# Side-chain changes in a minibinder against 3-methyl-2-oxobutanoate hydroxymethyltransferase

Target sequence: MNLKENLISAKNRGYRQSWLTAYDYPSARLLDESGIDLILVGDSLGMVVLGQKDTIDVTLDEIIHHLKAVRRGVTRAPVAADLPFGTYATPDQALASSICLIDAGADAVKLEGALPEQASLLTSRGIAVIGHLGMLPQQVREEGGYHRKGKTETEAESLIRSALDLQSAGCCALVLELVEVALSKEISMKLDIPTIGIGSGNSCDGQILVTSDLIGLQPWFRPSFVKPKADLATPFRNAVKEFISDVQTTPSP

Starting binder sequence: SEGRMQVVQLKLGKYLATVLKAGDLWVVVLAELDRNGSVVEAFEMDKPFKTKEEALEKARELLREKQ

The target was 3-methyl-2-oxobutanoate hydroxymethyltransferase from Verrucomicrobiota. The site centred on a helical surface where nonpolar L95, A96 and I99 were bordered by charged D92, D103 and R125. The 67-residue binder laid its strands across this surface, while its loop at positions 36 to 39 reached target T59, L60, D61 and Q93.

The structures and binding effects described here, however plausible, were computed rather than measured. Each variant was compared with its parent, the best design up to that point.

## V29I and V40Q

Carrying V29I and V40Q, the binder was predicted to bind worse than the parent. Binder V29, on the third strand, had rested against target L95 and A96, while V40, on the fourth, only grazed target Q93. The variant could not be placed reliably, and neither change could be singled out. Both were dropped.

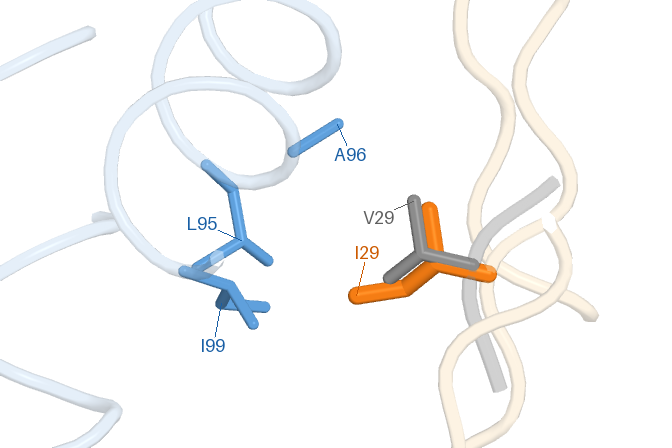
V29I near target L95, A96 and I99, with the old side chain in gray, the new one in orange and target residues in blue. Each close-up shows one of several predicted models, with close polar atoms joined by dashes; a bond that most other predictions lack is treated as absent in the text.

## L20Y

Predicted affinity for the L20Y variant fell sharply. The leucine, on the binder's second strand, had lain against target I99, and no dependable complex emerged with tyrosine. The larger, polar-tipped ring may have been hard to accommodate in this parent, which kept its leucine.

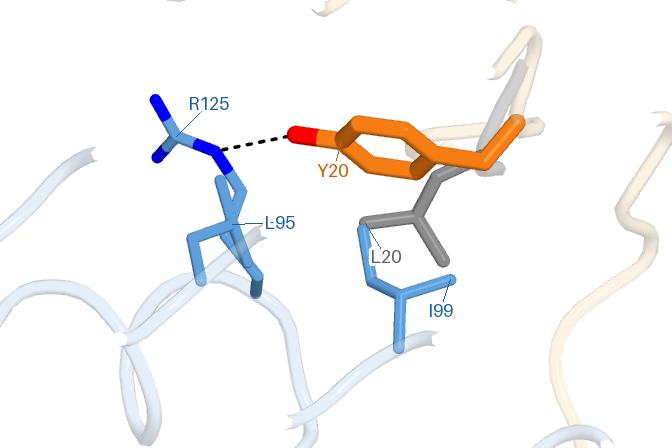
L20Y beside target L95, I99 and R125.

## N36S and S38N

The computed verdict on the N36S and S38N variant was strongly beneficial. In the binder's loop, S36 kept the contact with target T59 and added a backbone-to-backbone hydrogen bond with target D61. N38 preserved serine's hydrogen bond to the backbone of target L60 and also reached target T59 and T87. Farther away, binder E44 gained contact with target L95.

A shorter side chain at 36 and a longer one at 38 may have seated the loop more closely, although their contributions were not separated. This variant became the parent.

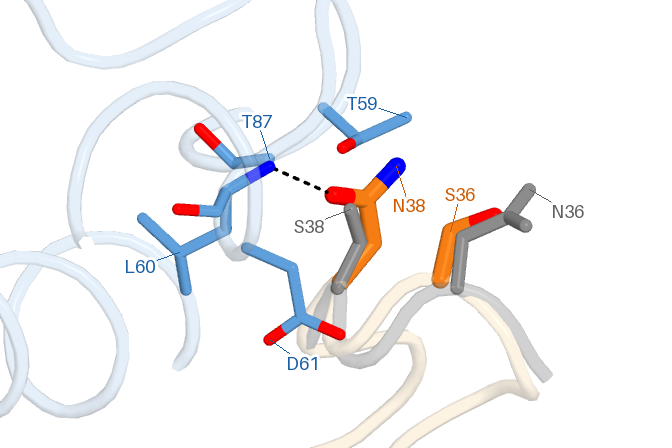
N36S and S38N with target T59, L60, D61 and T87.

## G37Y

With G37Y, the binder was expected to bind far worse than the parent. The backbone of this loop glycine had formed a hydrogen bond with target D61; the variant had no reliable placement. Glycine permits backbone angles and close approaches that other residues resist, and the loop may have depended on either. G37 was retained.

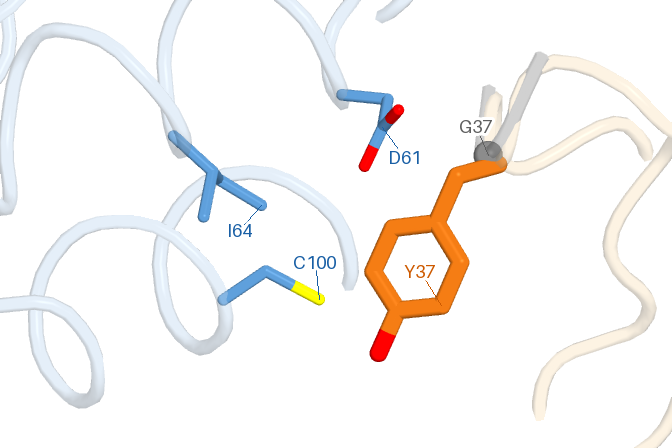
G37Y near target D61, I64 and C100.

## A31M

Modelled affinity for the A31M variant dropped steeply. Alanine, on the binder's third strand, had scarcely reached target A96. Methionine contacted both A96 and C100 of the target, and binder V29 gained contact with target I99. These added contacts did not explain the loss, though fitting the longer side chain may have introduced strain. Alanine stayed.

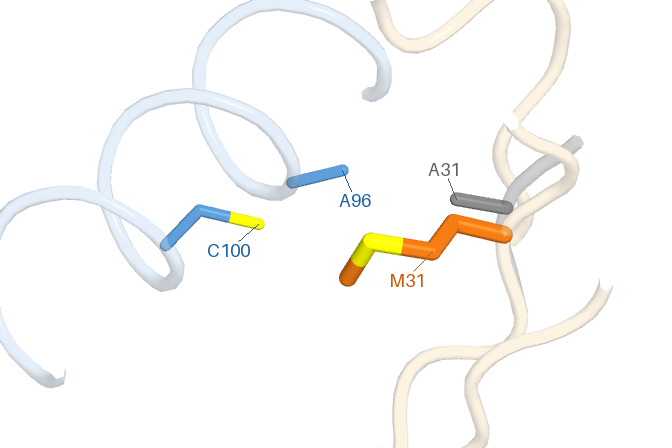
A31M beside target A96 and C100.

## L16F and V27W

The L16F and V27W variant was predicted to be detrimental. Binder L16, on the second strand, had brushed target C100, whereas phenylalanine found no consistent partner. On the third strand, tryptophan met target R125 as valine had. New contacts from binder R4 to target G105 and from binder L20 to target R125 brought no net benefit. The source of the loss was unclear, and the parent was kept.

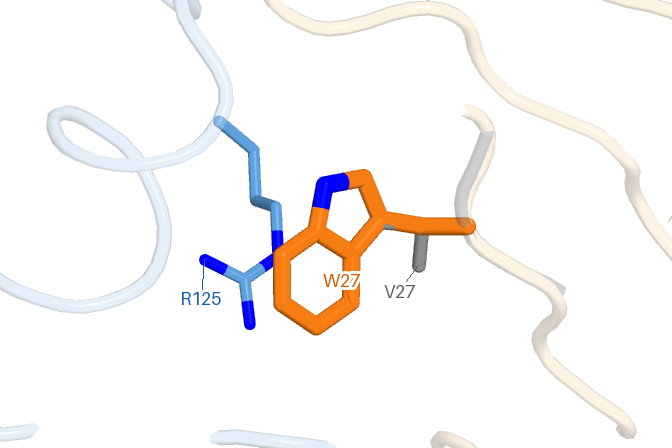
V27W beside target R125.

## A22D and F43N

Carrying A22D and F43N, the binder was predicted to bind much more weakly. Its second-strand A22 had touched target R125, and its fourth-strand F43 had skimmed target D92. Aspartate could in principle pair with arginine, but no trustworthy complex supported this. Both new residues are poor strand formers and may have unsettled the sheet. Neither was kept.

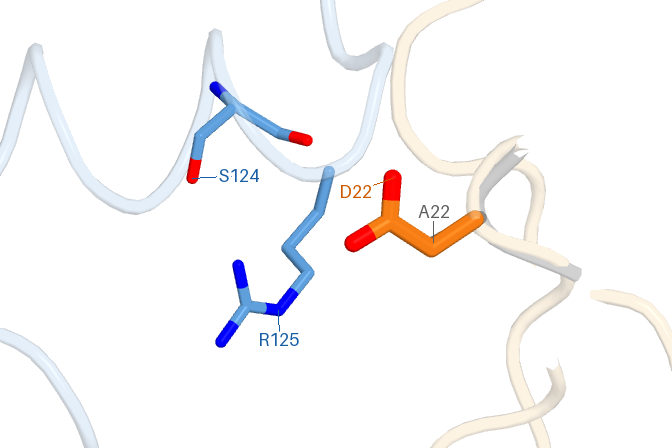
A22D near target S124 and R125, with the variant laid onto the parent's pose.

## Q9R and E44S

Predicted affinity for the Q9R and E44S variant went down. On the binder's first strand, R9 kept glutamine's contact with target D103 and added a salt bridge to it. On the fourth, S44 retained the backbone hydrogen bond to target D92 and replaced a like-charge encounter with another hydrogen bond to that residue. Binder V29 also gained target I99.

However, serine lost glutamate's salt bridge to target R125 and its contact with target L95. Those losses may have outweighed the gains, although a cost from R9 could not be excluded. Both changes were discarded.

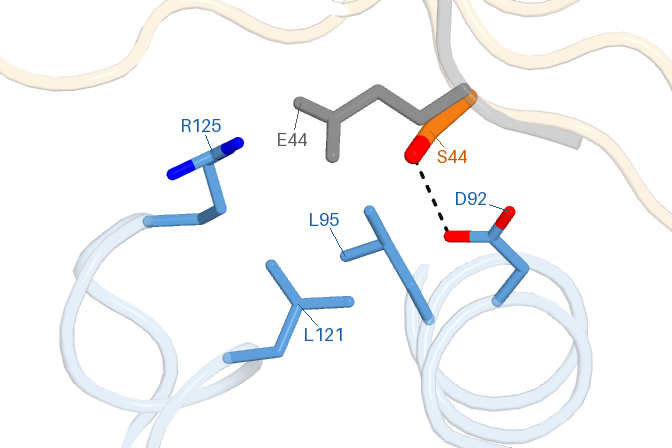
E44S among target D92, L95, L121 and R125.

## G37V and E44D

The computed verdict on G37V with E44D was severely detrimental. No reliable complex showed what became of the bond from binder G37 to target D61, or of those from binder E44 to target D92 and R125. Valine may have restricted the loop, and the shorter aspartate may have fallen short of the arginine. The parent stood.

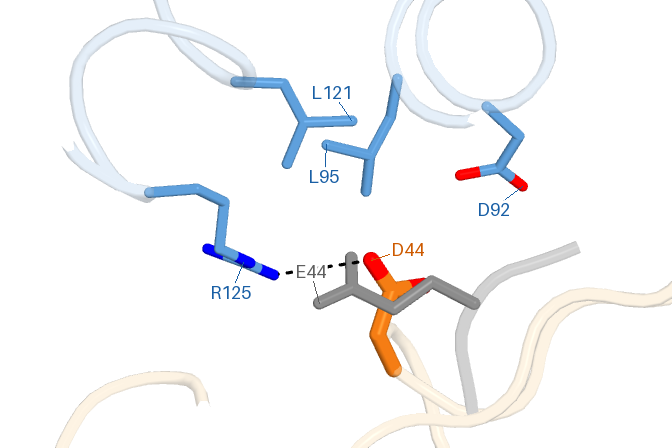
E44D among target D92, L95, L121 and R125.

## V29L

With V29L, the binder was expected to bind worse. Leucine covered target L95 and A96 as valine had, but the surrounding contacts shifted. Binder Q9 moved from target D103 to I99, binder L20 moved from target I99 to R125, and binder M5 lost target G126. Extra bulk at this central position probably disturbed how the sheet lay on the helix. Valine was retained.

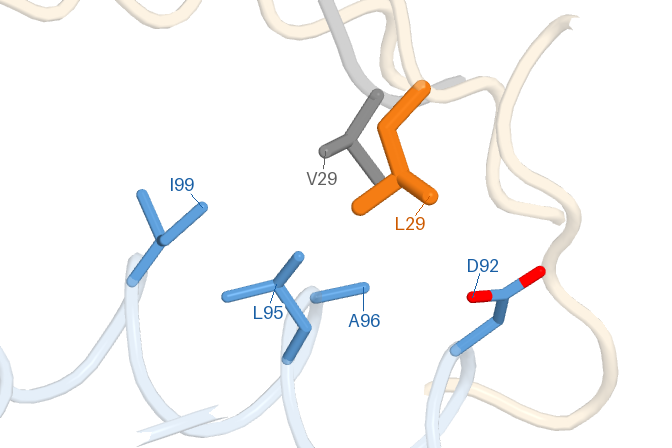
V29L facing target D92, L95, A96 and I99.

## T18N and S36H

Modelled affinity for the T18N and S36H variant fell greatly. Binder T18, on the second strand, had contacted target I99, while loop residue S36 engaged target T59 and D61. The variant had no dependable placement. Either the loss of a strand-favoring threonine or crowding by histidine could have been responsible, and neither change was carried forward.

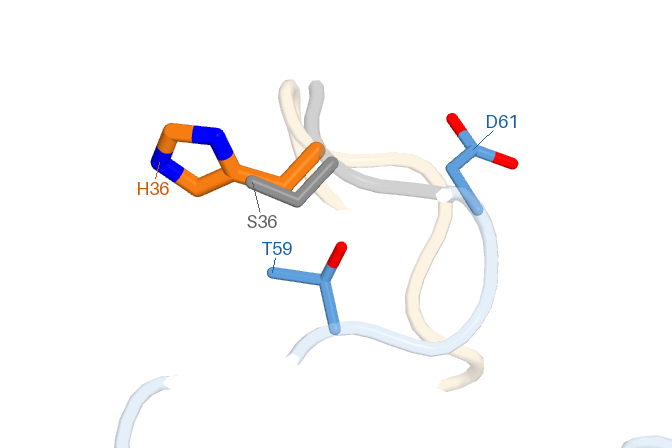
S36H near target T59 and D61.

## V27R

The V27R variant was predicted to be beneficial. Like valine, the binder's new arginine lay against target R125, but it also brought a like charge close by. The contacts alone did not explain the gain. Arginine side chains can stack despite their charges, and binder E44 may have offset some repulsion. The variant became the parent.

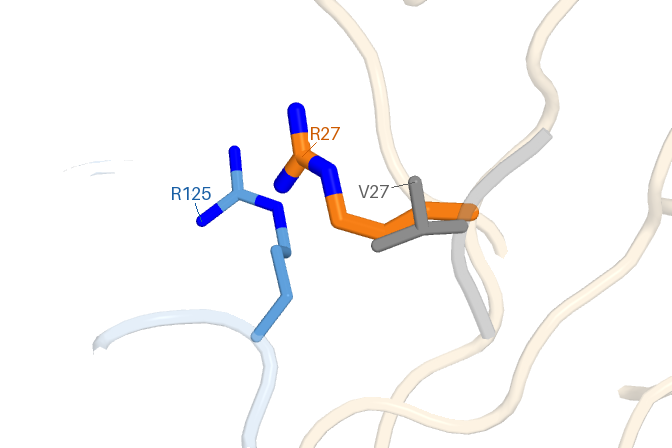
V27R beside target R125.

## R27M and G37S

Carrying R27M and G37S, the binder was predicted to bind far worse than its new parent. Methionine made only glancing contact with target R125, where arginine had rested against it. Serine touched target D61 but lacked glycine's backbone hydrogen bond. Either loss could have mattered, although the result matched the earlier variants that replaced G37. Both changes were dropped.

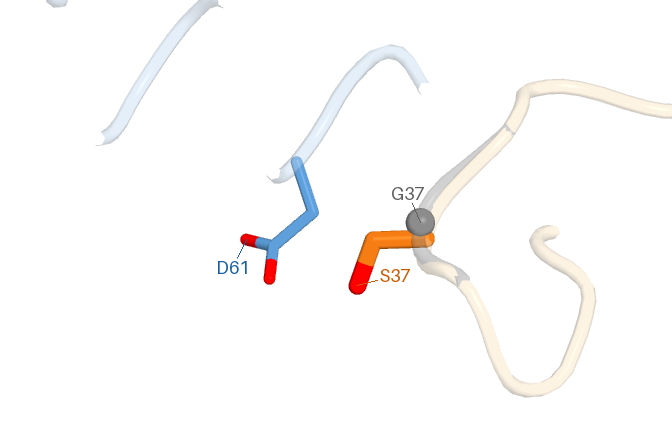
G37S beside target D61.

## T18W and E44W

Computed affinity for the T18W and E44W variant plunged. Binder T18 had met target I99, and binder E44 had engaged target D92, L95 and R125. The variant could not be positioned with confidence. Two bulky rings may have held the sheet away from the target, and tryptophan could not supply the salt bridge. The parent was unchanged.

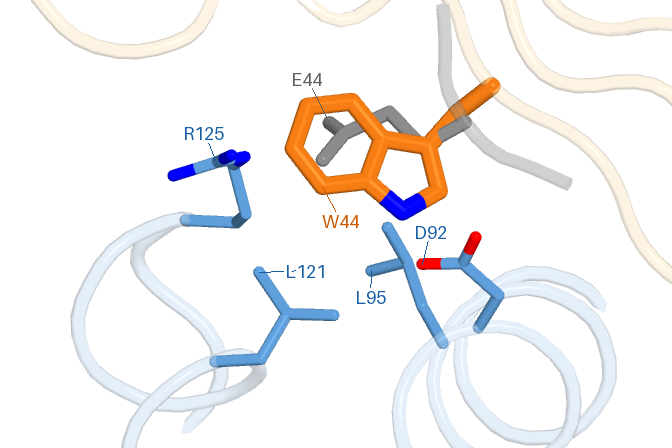
E44W near target D92, L95, L121 and R125, with the variant laid onto the parent's pose.

## L20Y in the parent carrying R27, S36 and N38

The predicted verdict on L20Y in this parent was beneficial. Tyrosine preserved leucine's contact with target I99 and extended to target R125, touching it and forming a hydrogen bond. This apparently outweighed the loss of binder M5's contact with target G126 and of binder S36's backbone bond to target D61. The variant became the parent.

The same change had been strongly unfavorable in the starting design, so its value depended on the surrounding sequence. Binder R27, which also met target R125, may have helped accommodate the ring, but the two loop changes also distinguished these parents.

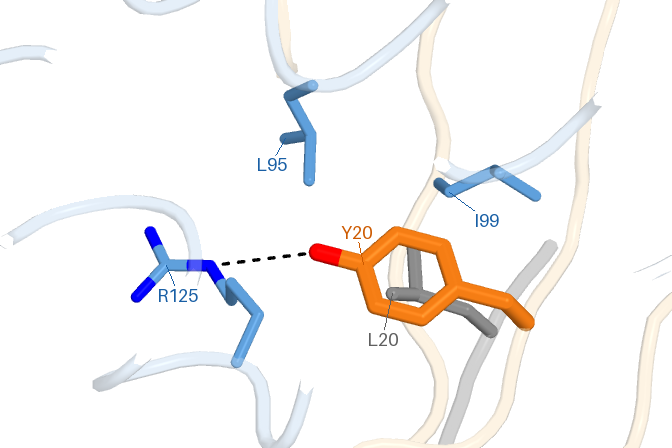
L20Y with target L95, I99 and R125.

## N38R

With N38R, the binder was expected to bind far more weakly. Arginine still touched target T87, but it lost target T59 and hydrogen-bonded to the backbone of target V58 instead of L60. It was probably too long to reproduce asparagine's fit in the loop. N38 stayed.

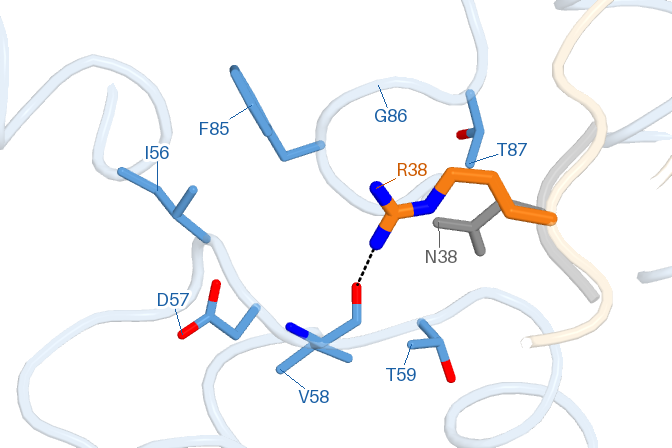
N38R near target V58, T59, T87 and neighboring residues.

## F43I

Predicted affinity for the F43I variant stayed about the same. Both residues, on the binder's fourth strand, only grazed target D92, suggesting that this side chain contributed little directly to the interface. The parent was retained.

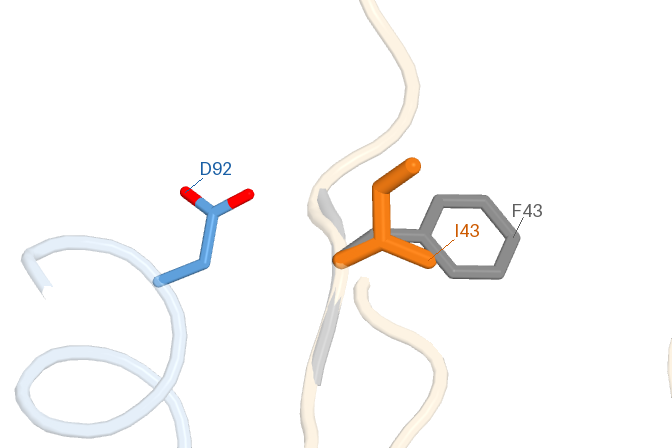
F43I near target D92.

## The final design and what the target favored

The best design carried L20Y, V27R, N36S and S38N. It was predicted to bind far better than the starting design, with a confidently modelled interface.

Final binder sequence: SEGRMQVVQLKLGKYLATVYKAGDLWRVVLAELDRSGNVVEAFEMDKPFKTKEEALEKARELLREKQ

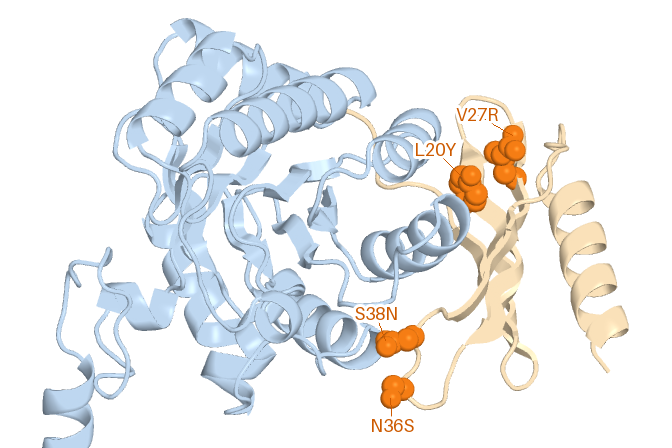
The whole final complex, with the target in pale blue, the binder in pale orange and side chains that differ from the start as orange spheres.

The predictions favored compact side chains over target L95, A96 and I99, supplied by binder V7, T18, V29 and V39, with a small alanine at 31. Around target R125, they favored glutamate at binder position 44 for the salt bridge, arginine at 27 and, once the other retained changes were present, tyrosine at 20. In the binder loop facing target T59, L60 and T87, they preferred serine at 36, glycine at 37 and asparagine at 38.

The predictions argued against extra bulk at binder positions 29 and 31 and against arginine at 38. Every variant that replaced G37 or E44 also fared worse, although E44 was never changed alone. Overall, they favored preserving the close fit of sheet and loop over simply adding contacts.